Nanobody substitutions against an Actinomycetes DUF1877 domain-containing protein

Target sequence: MGVFHDYFRAPDAATAIAWAVGPGGDWREPSDTGLDDHGADWFEAKGLDVHLVVGQLVAFAEGVPFQVRRGEGPRLVWPDQEAWPYGEERPGQESPWESGLLVETMPEQWVATLAAVTDDHVPMLAAQWMEIPEVTFTDFTDAKSAVEQFRALARRTQAHGHNVFVRTIV

Starting nanobody (VHH): QVQLQESGGGLVQPGGSLRLSCAASGSTLLIIPMGWYRQAPGKQRELVAAIRLSLSTKYADSVKGRFTISRDNAKNTVYLQMNSLKPEDTAVYYCTAQLSSSKQTYWGQGTQVTVSS

Modelled complex:
């Protein structure tokens, strides 16, 4: 079972948590519903980690070198960090940190960068992006389609005054 | 996977100050707590200070008011400002990190702090 990344737009963090995890962040009250039942605008992007993989796409689109954690990057939305004990202890089995779920939000600047990608720029970005060691695209068409998916989501996000969120499922 | 690069240890006189740094590299994994432990010769390792991604902190009673932990999340770097140092602070100081997806605690190699006249 691989790691799954579900990218979606939502008006705020509370809504994103309710859609991606459950009402009030209650991951122990499972929903048959997921993102589809809430009518979320989302797509699954297996292997496209928000920090490294999407971060490099954004850096390519901006024409700058990529650095991990350079400036504002994706931010943790859920679980609550106060549920992680200090010291050598790990969260207990009943903790949301053992749920296998993580929700983060993409910075607005990244959304703006992705939304601004022109049709003429898409093929070059796809070619650059498929060269990175952190991801394996099937082929150029697959990489190009992924660039277009992120751009389209980013444009719809801006049109609705939303933010982009990612749910990681381990 | 994660490498912890420590710096800032050394020899200092009682009442002096040192600033320890520890940078985490080698993974994009979300690091929730980072912290500092210390171990003096013949003593058990003890937690000195810890800080979460949220910047909430915890200190050992013996260092409260003298030591300050801080964190730069953009650099995945934790700092320990040590003021009003005493001979009993002499120890090897270890940086630690725990990742959201890893079952283990990562440890630095340790940096020696010696407080002596």
């Amino acid at each position: 079972m691989g790691v799954f990344h579900d990218y979606f737009r939502a008006p705020d963090a509370a809504t994103a948590i309710a859609w991606a995890v459950g009402p009030g962040g209650d991951w122990r009250e499972p929903s048959d519903t997921g993102l589809d039942d809430h009518g979320a605008d989302w797509f699954e992007a297996k292997g496209l980690d928000v920090h490294l993989v999407v971060g490099q796409l954004v850096a390519f689109a901006e024409g700058v070198p990529f650095q991990v954690r350079r400036g504002e990057g994706p931010r943790l939305v859920w679980p609550d960090q106060e549920a992680w004990p200090y010291g050598e202890e790990r969260p207990g089995q009943e903790s949301p940190w053992e749920s296998g779920l993580l929700v983060e939000t993409m910075p607005e600047q990244w959304v703006a960068t992705l939304a601004a990608v022109t049709d003429d720029h898409v093929p070059m970005l796809a070619a650059q992006w498929m060269e990175i060691p952190e991801v394996t695209f099937t082929d150029f068409t697959d990489a190009k389609s992924a660039v277009e998916q992120f751009r389209a989501l980013a444009r719809r996000t801006q049109a609705h005054g939303h933010n982009v969120f990612v749910r990681t499922i381990v | 996977q994660v490498q912890l690069q420590e710096s800032g240890g050394g020899l200092v006189q009682p009442g002096g100050s040192l600033r320890l740094s520890c940078a985490a590299s080698g993974s994009t994994l979300l690091i929730i707590p980072m912290g500092w432990y210390r171990q003096a010769p013949g003593k058990q390792r003890e937690l000195v200070a810890a800080i979460r991604l949220s910047l909430s902190t915890k200190y050992a009673d013996s260092v409260k008011g003298r030591f300050t932990i801080s964190r730069d999340n953009a650099k995945n770097t934790v700092y320990l400002q040590m003021n009003s140092l005493k001979p009993e602070d002499t120890a090897v100081y270890y940086c630690t990190a725990q990742l959201s997806s890893s079952k283990q605690t990562y440890w630095g190699q340790g940096t020696q702090v010696t407080v002596s006249s």

The site on the DUF1877 protein centred on helical Q81 and E82 and the following loop, including W84, Y86 and W97. The binder met it with all three CDRs, while its framework residues Y37, R45 and W107 gathered around target E88. Numbering is sequential along each chain, not an antibody scheme. All structures were computed models, and the binding outcomes were predictions drawn from them, not measurements.

A50F, placed in the starting design, seemed inconsequential for predicted binding. The CDR2 alanine had rested against target Y86. Phenylalanine also reached G87, but binder L30 lost contact with target L102. The starting sequence remained the working design, replaced only when a variant improved on it.

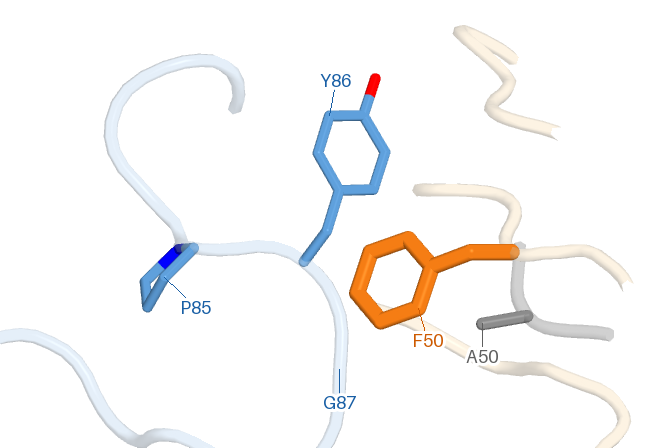
A50F near target P85, Y86 and G87, with the old side chain gray, the new one orange and target residues blue. Dashes in these pictures mark polar contacts in a single prediction; the description keeps to bonds found in a majority of the models.

What T28I+P33E+K103A did to predicted binding was weaken it. In CDR1, T28 had grazed target D49 and L52, and P33 had lain against target W84. In CDR3, K103 had formed a salt bridge with target E98, which alanine cannot do. The variant could not be placed reliably, so the cause stayed open.

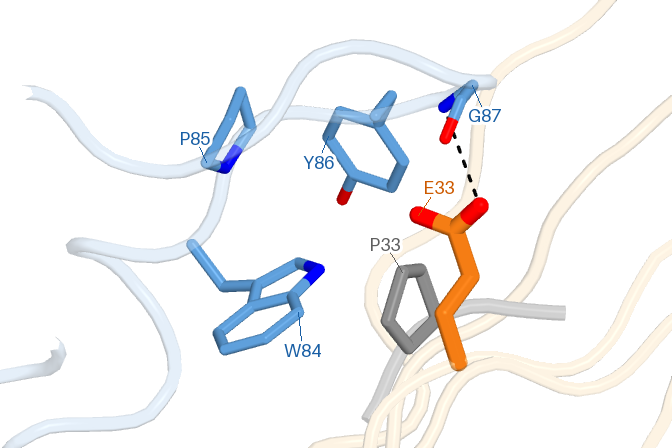
P33E beside target W84, P85, Y86 and G87.

Binding was modelled for R52Q, which hurt it. This CDR2 arginine had paired with target E82 and hydrogen-bonded to Y86 and the backbone of Q81 and W84. No dependable pose emerged, but the shorter, neutral glutamine probably could not sustain that network.

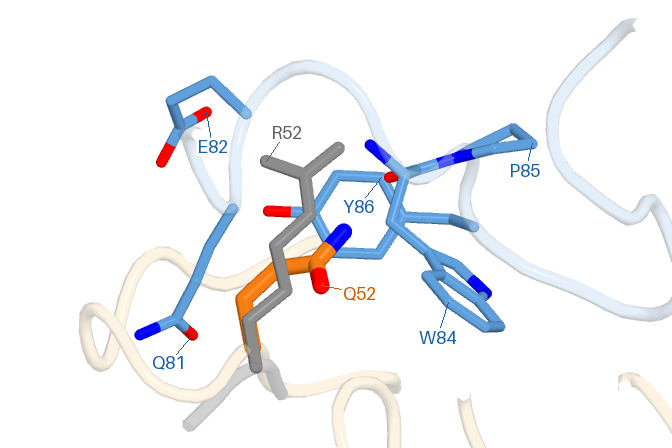
R52Q laid onto the earlier design's pose, near target Q81, E82, W84 and Y86.

With S54D+S56N+K58R in place, predicted binding was weaker than for the working design. These CDR2 positions had hydrogen-bonded to target Q81, E82 and Y86, with the lysine lying against Y86. Aspartate near target E82 may have caused repulsion, although the pose was uncertain and the substitutions were not separated.

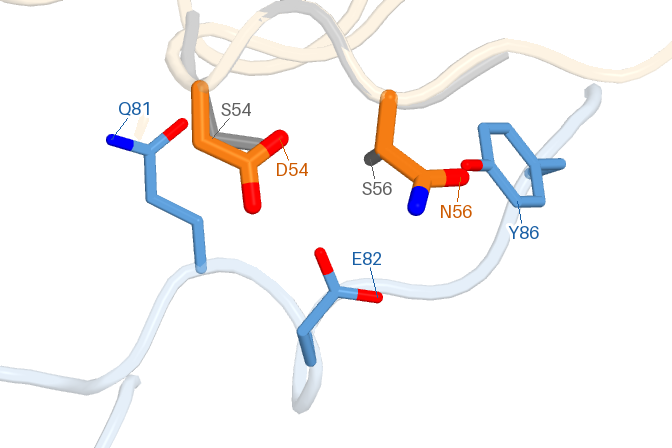
S54D and S56N laid onto the earlier design's pose, near target Q81, E82 and Y86.

K103L was predicted to render the binder more potent than the working design. This CDR3 position traded its salt bridge with target E98 for packing against W84, R90, P91 and E98, and its backbone hydrogen-bonded to target R90. The added packing apparently outweighed losses elsewhere, including the contact of binder L30 with target L102. K103L was carried forward.

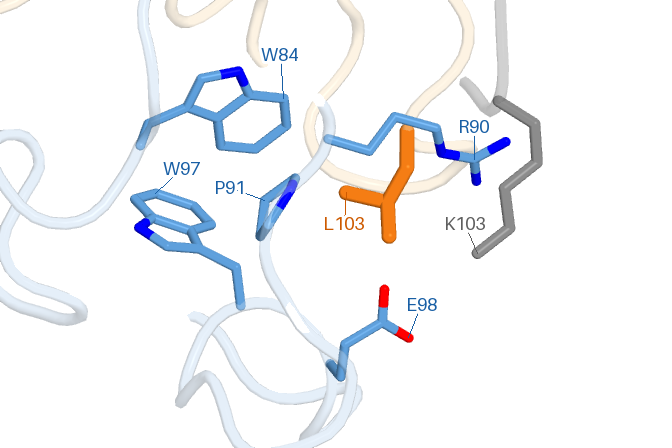
K103L among target W84, R90, P91, W97 and E98.

With S100W in place, the binder was predicted to underperform the working design. The CDR3 serine had sat against target W97. Tryptophan needs much more room, but without a trustworthy pose the contacts could not explain the result.

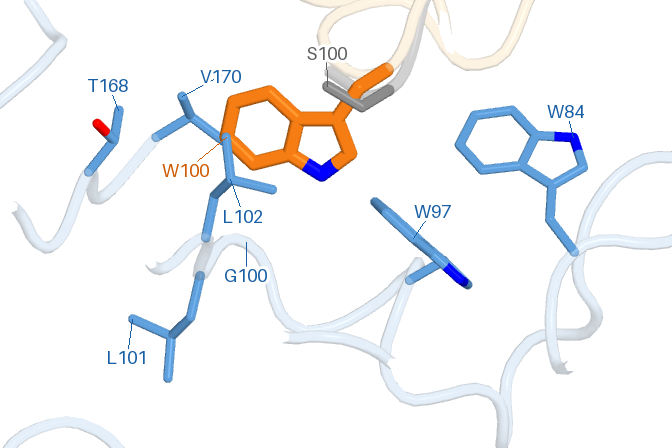
S100W near target W84, W97, L102 and V170.

L53Q+S54G+T105N, placed in the working design, seemed highly unfavorable to predicted binding. Binder L53 and S54 had hydrogen-bonded through their backbones to target Q81, the serine also bonded to target E82, and binder T105 only brushed target E88. Glycine may have loosened CDR2, but the variant's placement was unreliable and no substitution could be singled out.

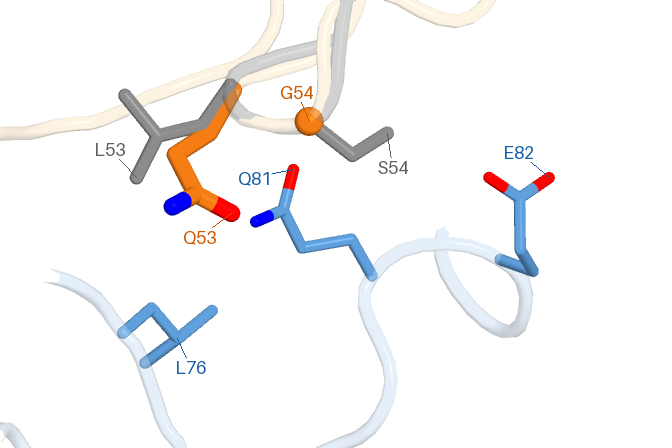
S54G and L53Q laid onto the earlier design's pose, near target L76, Q81 and E82.

What P33Q+S100W+L103K did to predicted binding was strengthen it. Binder Q33 kept proline's contact with target W84, reached Y86, and hydrogen-bonded to the backbone of P85 and G87, which a proline side chain cannot do. Binder W100 spread over a largely nonpolar patch of target W84, W97, G100, L101, L102, T168 and V170. The restored K103 only skimmed target R90. Since S100W alone had fared worse, any benefit from it presumably depended on Q33, the removal of L103, or both. This became the working design, differing from the start by P33Q+S100W.

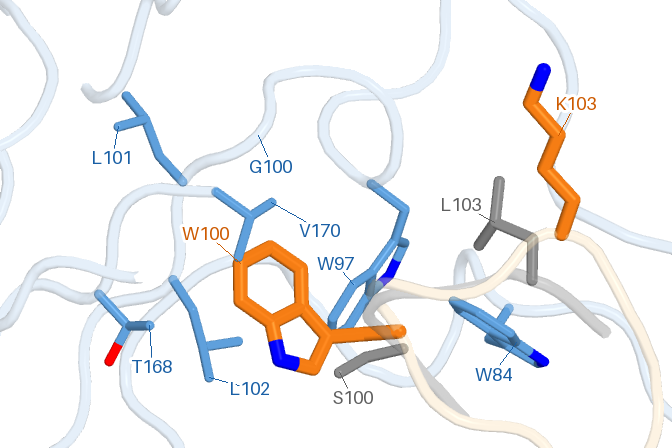
S100W and L103K with target W84, W97, L101, L102, T168 and V170.

Binding was modelled for I32Y, which hurt it greatly. The CDR1 isoleucine had nestled against target W84 and W97. Tyrosine kept W97 but exchanged W84 for L102, and binder R52 lost its hydrogen bond to target Y86. The ring may have fitted poorly where a compact, branched side chain had sat.

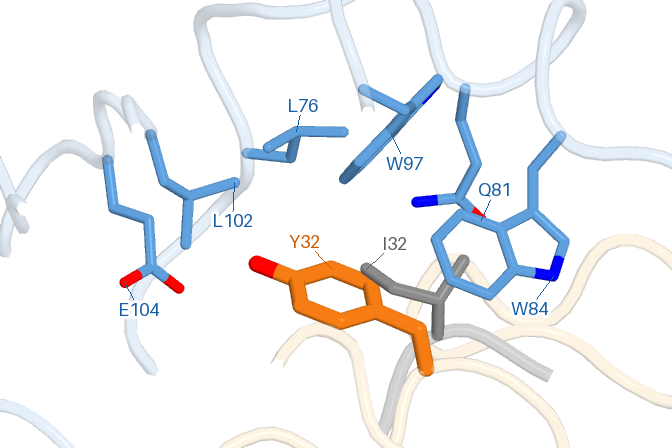
I32Y among target L76, Q81, W84, W97 and L102.

With L53E+L99E in place, predicted binding was far stronger than for the working design. In CDR2, L53 had hardly reached target L76 and Q81, whereas E53 hydrogen-bonded to the L76 backbone and, through both side chain and backbone, to Q81. Binder I32 also gained contact with target Q81. In CDR3, position 99 lost its backbone hydrogen bond to target R90. The contacts suggested that a hydrogen-bond acceptor at 53 was the useful change, but neither substitution was tested alone. Both were carried forward.

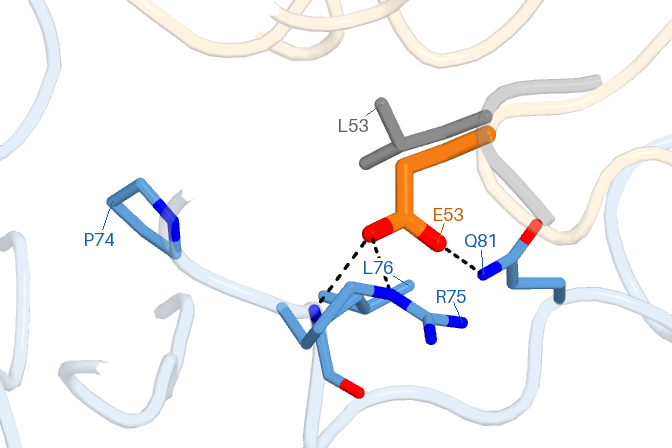
L53E beside target P74, R75, L76 and Q81.

R52Y was predicted to render the binder far less potent than the working design. Tyrosine still lay against target Q81, W84 and Y86 and bonded to the W84 backbone, but lost the E82 salt bridge and the hydrogen bonds to Q81 and Y86. Neighbouring binder E53 lost its side-chain hydrogen bonds too. Together with R52Q, this suggested that arginine's charge and multiple donors mattered more than bulk.

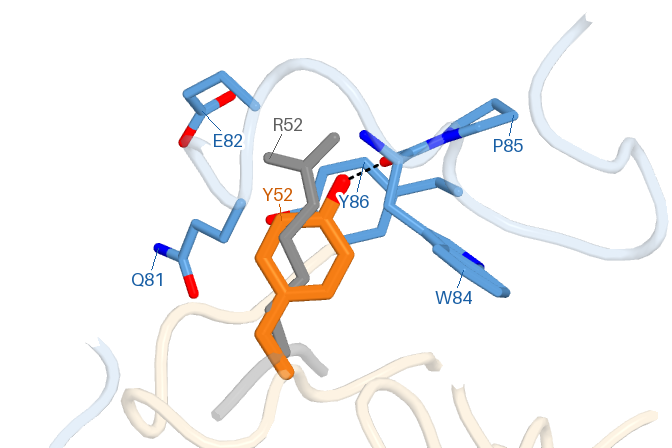
R52Y near target Q81, E82, W84 and Y86.

With T28I+I32L+K58R in place, the binder was predicted to underperform the working design by a wide margin. Binder T28 had by now settled against target D49, L52 and E134, while isoleucine found no consistent partner. Binder L32 kept both target tryptophans but lost Q81. Binder R58 still touched target Y86, although binder R52 and T57 lost their hydrogen bonds to it. Any of these changes could have contributed.

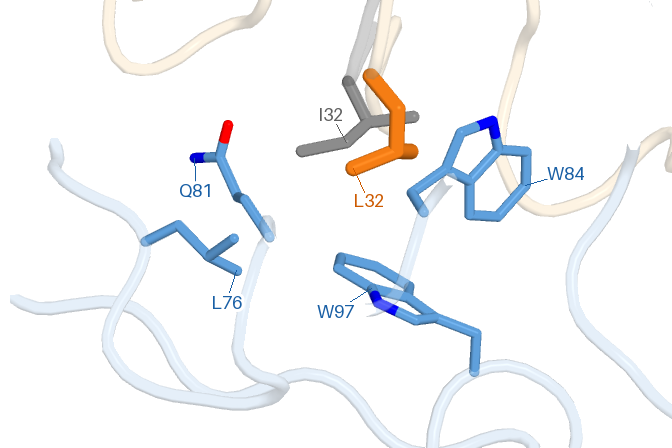
I32L among target L76, Q81, W84 and W97.

Q33L+W100I, placed in the working design, seemed unfavorable to predicted binding. Leucine touched target W84 and Y86 but could not replace glutamine's hydrogen bonds to the target backbone. Isoleucine covered only target W97 and L102, a fraction of tryptophan's patch. Both losses plausibly counted.

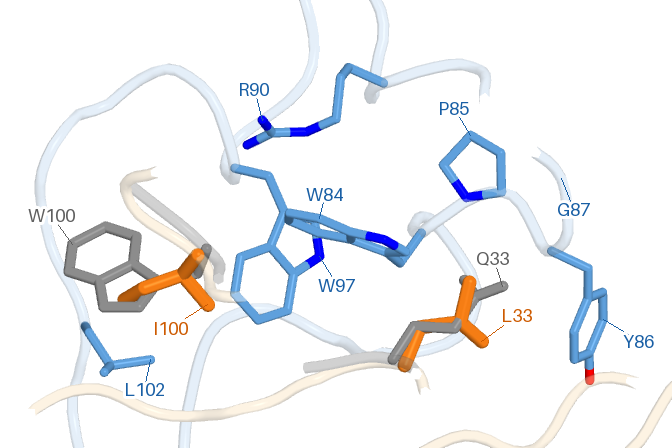
W100I and Q33L with target W84, Y86, W97 and L102.

What L30F+Q98K+K103A did to predicted binding was weaken it sharply. Binder F30 met target L76 and L102, as leucine had. In CDR3, K98 lost glutamine's hydrogen bond to target W84 while adding one to the E89 backbone, and A103 rested on target R90 without the salt bridge to target E98. The lost polar contacts may have mattered, but none was isolated.

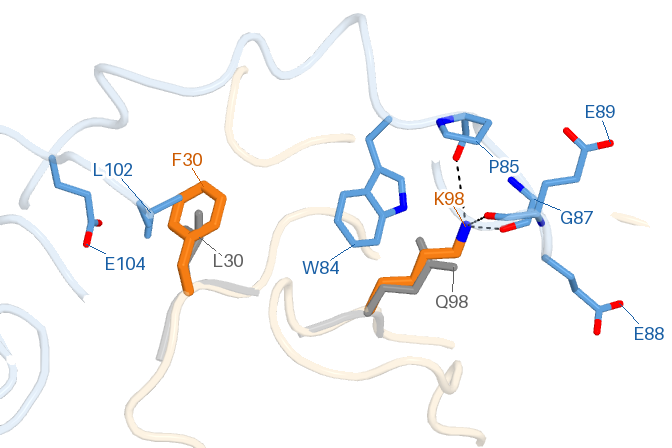
Q98K and L30F with target W84, G87, E89 and L102.

Binding was modelled for Q33P+E53S+W100L, which hurt it severely. The replaced side chains had bonded to the target backbone at P85, G87 and L76 and covered the patch around target W97. Smaller residues probably could not do the same, though no credible pose was available to show it.

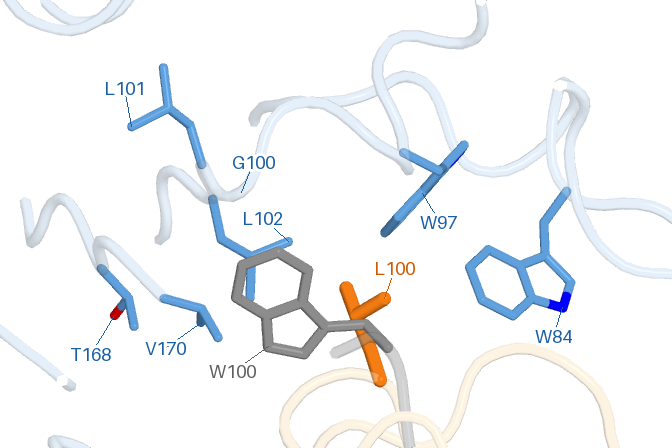
W100L near target W84, W97, L102 and V170.

With Q33G+W100L+K103L in place, predicted binding was far weaker than for the working design. Glycine made no lasting target contact. Binder L100 reached target W84, W97 and L102 but fell short of T168 and V170. Binder L103 made only a backbone hydrogen bond to target R90, without the packing seen when K103L had helped, suggesting that its value depended on its surroundings.

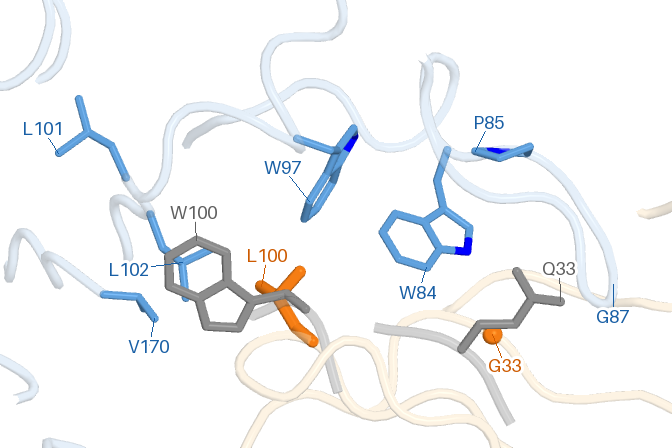
W100L and Q33G with target W84, P85, G87, W97 and L102.

L30I+I32W was predicted to render the binder far less potent than the working design. Binder position 30 moved from target L76 and L102 to H51 and R70. Binder W32 added contact with target L76, but binder E53 and S102 lost hydrogen bonds to target L76 and R90, respectively. The larger ring may have displaced its neighbours, although L30I could also have been responsible.

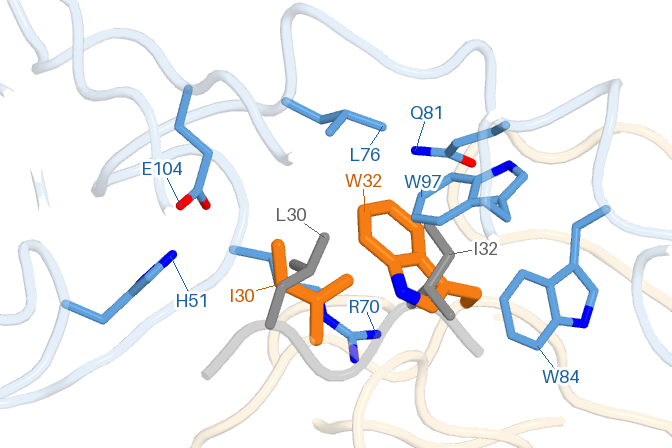
I32W and L30I with target H51, R70, L76, W84 and W97.

The best design overall carried P33Q+L53E+L99E+S100W. It was predicted to bind far better than the start, with a confidently modelled interface.

Final sequence: QVQLQESGGGLVQPGGSLRLSCAASGSTLLIIQMGWYRQAPGKQRELVAAIRESLSTKYADSVKGRFTISRDNAKNTVYLQMNSLKPEDTAVYYCTAQEWSSKQTYWGQGTQVTVSS

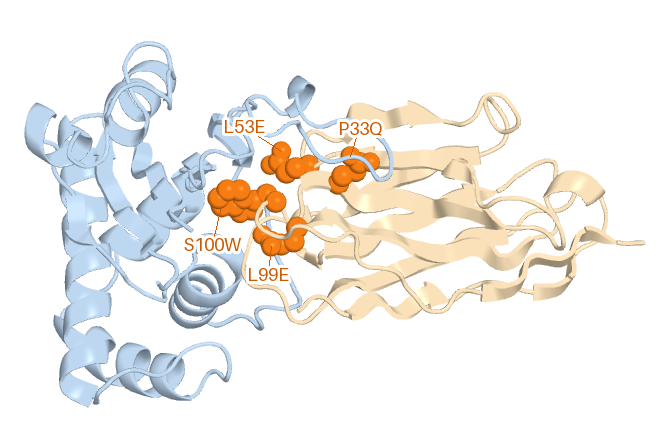
The final complex, with the target pale blue, the binder pale orange and side chains that differ from the start as orange spheres.

The predictions favored a binder that combined hydrogen bonds to the target backbone with broad nonpolar packing. Binder position 52 called for arginine, facing target Q81, E82, W84 and Y86. Glutamine at 33 suited the backbone of target P85 and G87, and glutamate at 53 suited target L76 and Q81. Compact isoleucine at 32 fitted against target W84 and W97, while tryptophan at 100 covered the patch extending to target V170. The support for binder Q33 and W100 was joint, as was that for E53 and E99. Binder Q98 at target W84, K103 at target E98, and the framework around target E88 completed the main contacts.

The predictions argued against replacing binder R52, putting an aromatic ring at 32, or introducing W100 alongside P33 and L103. They also disfavored combinations that shrank W100 while removing the amide at 33. Extra bulk at binder position 50 brought no predicted gain.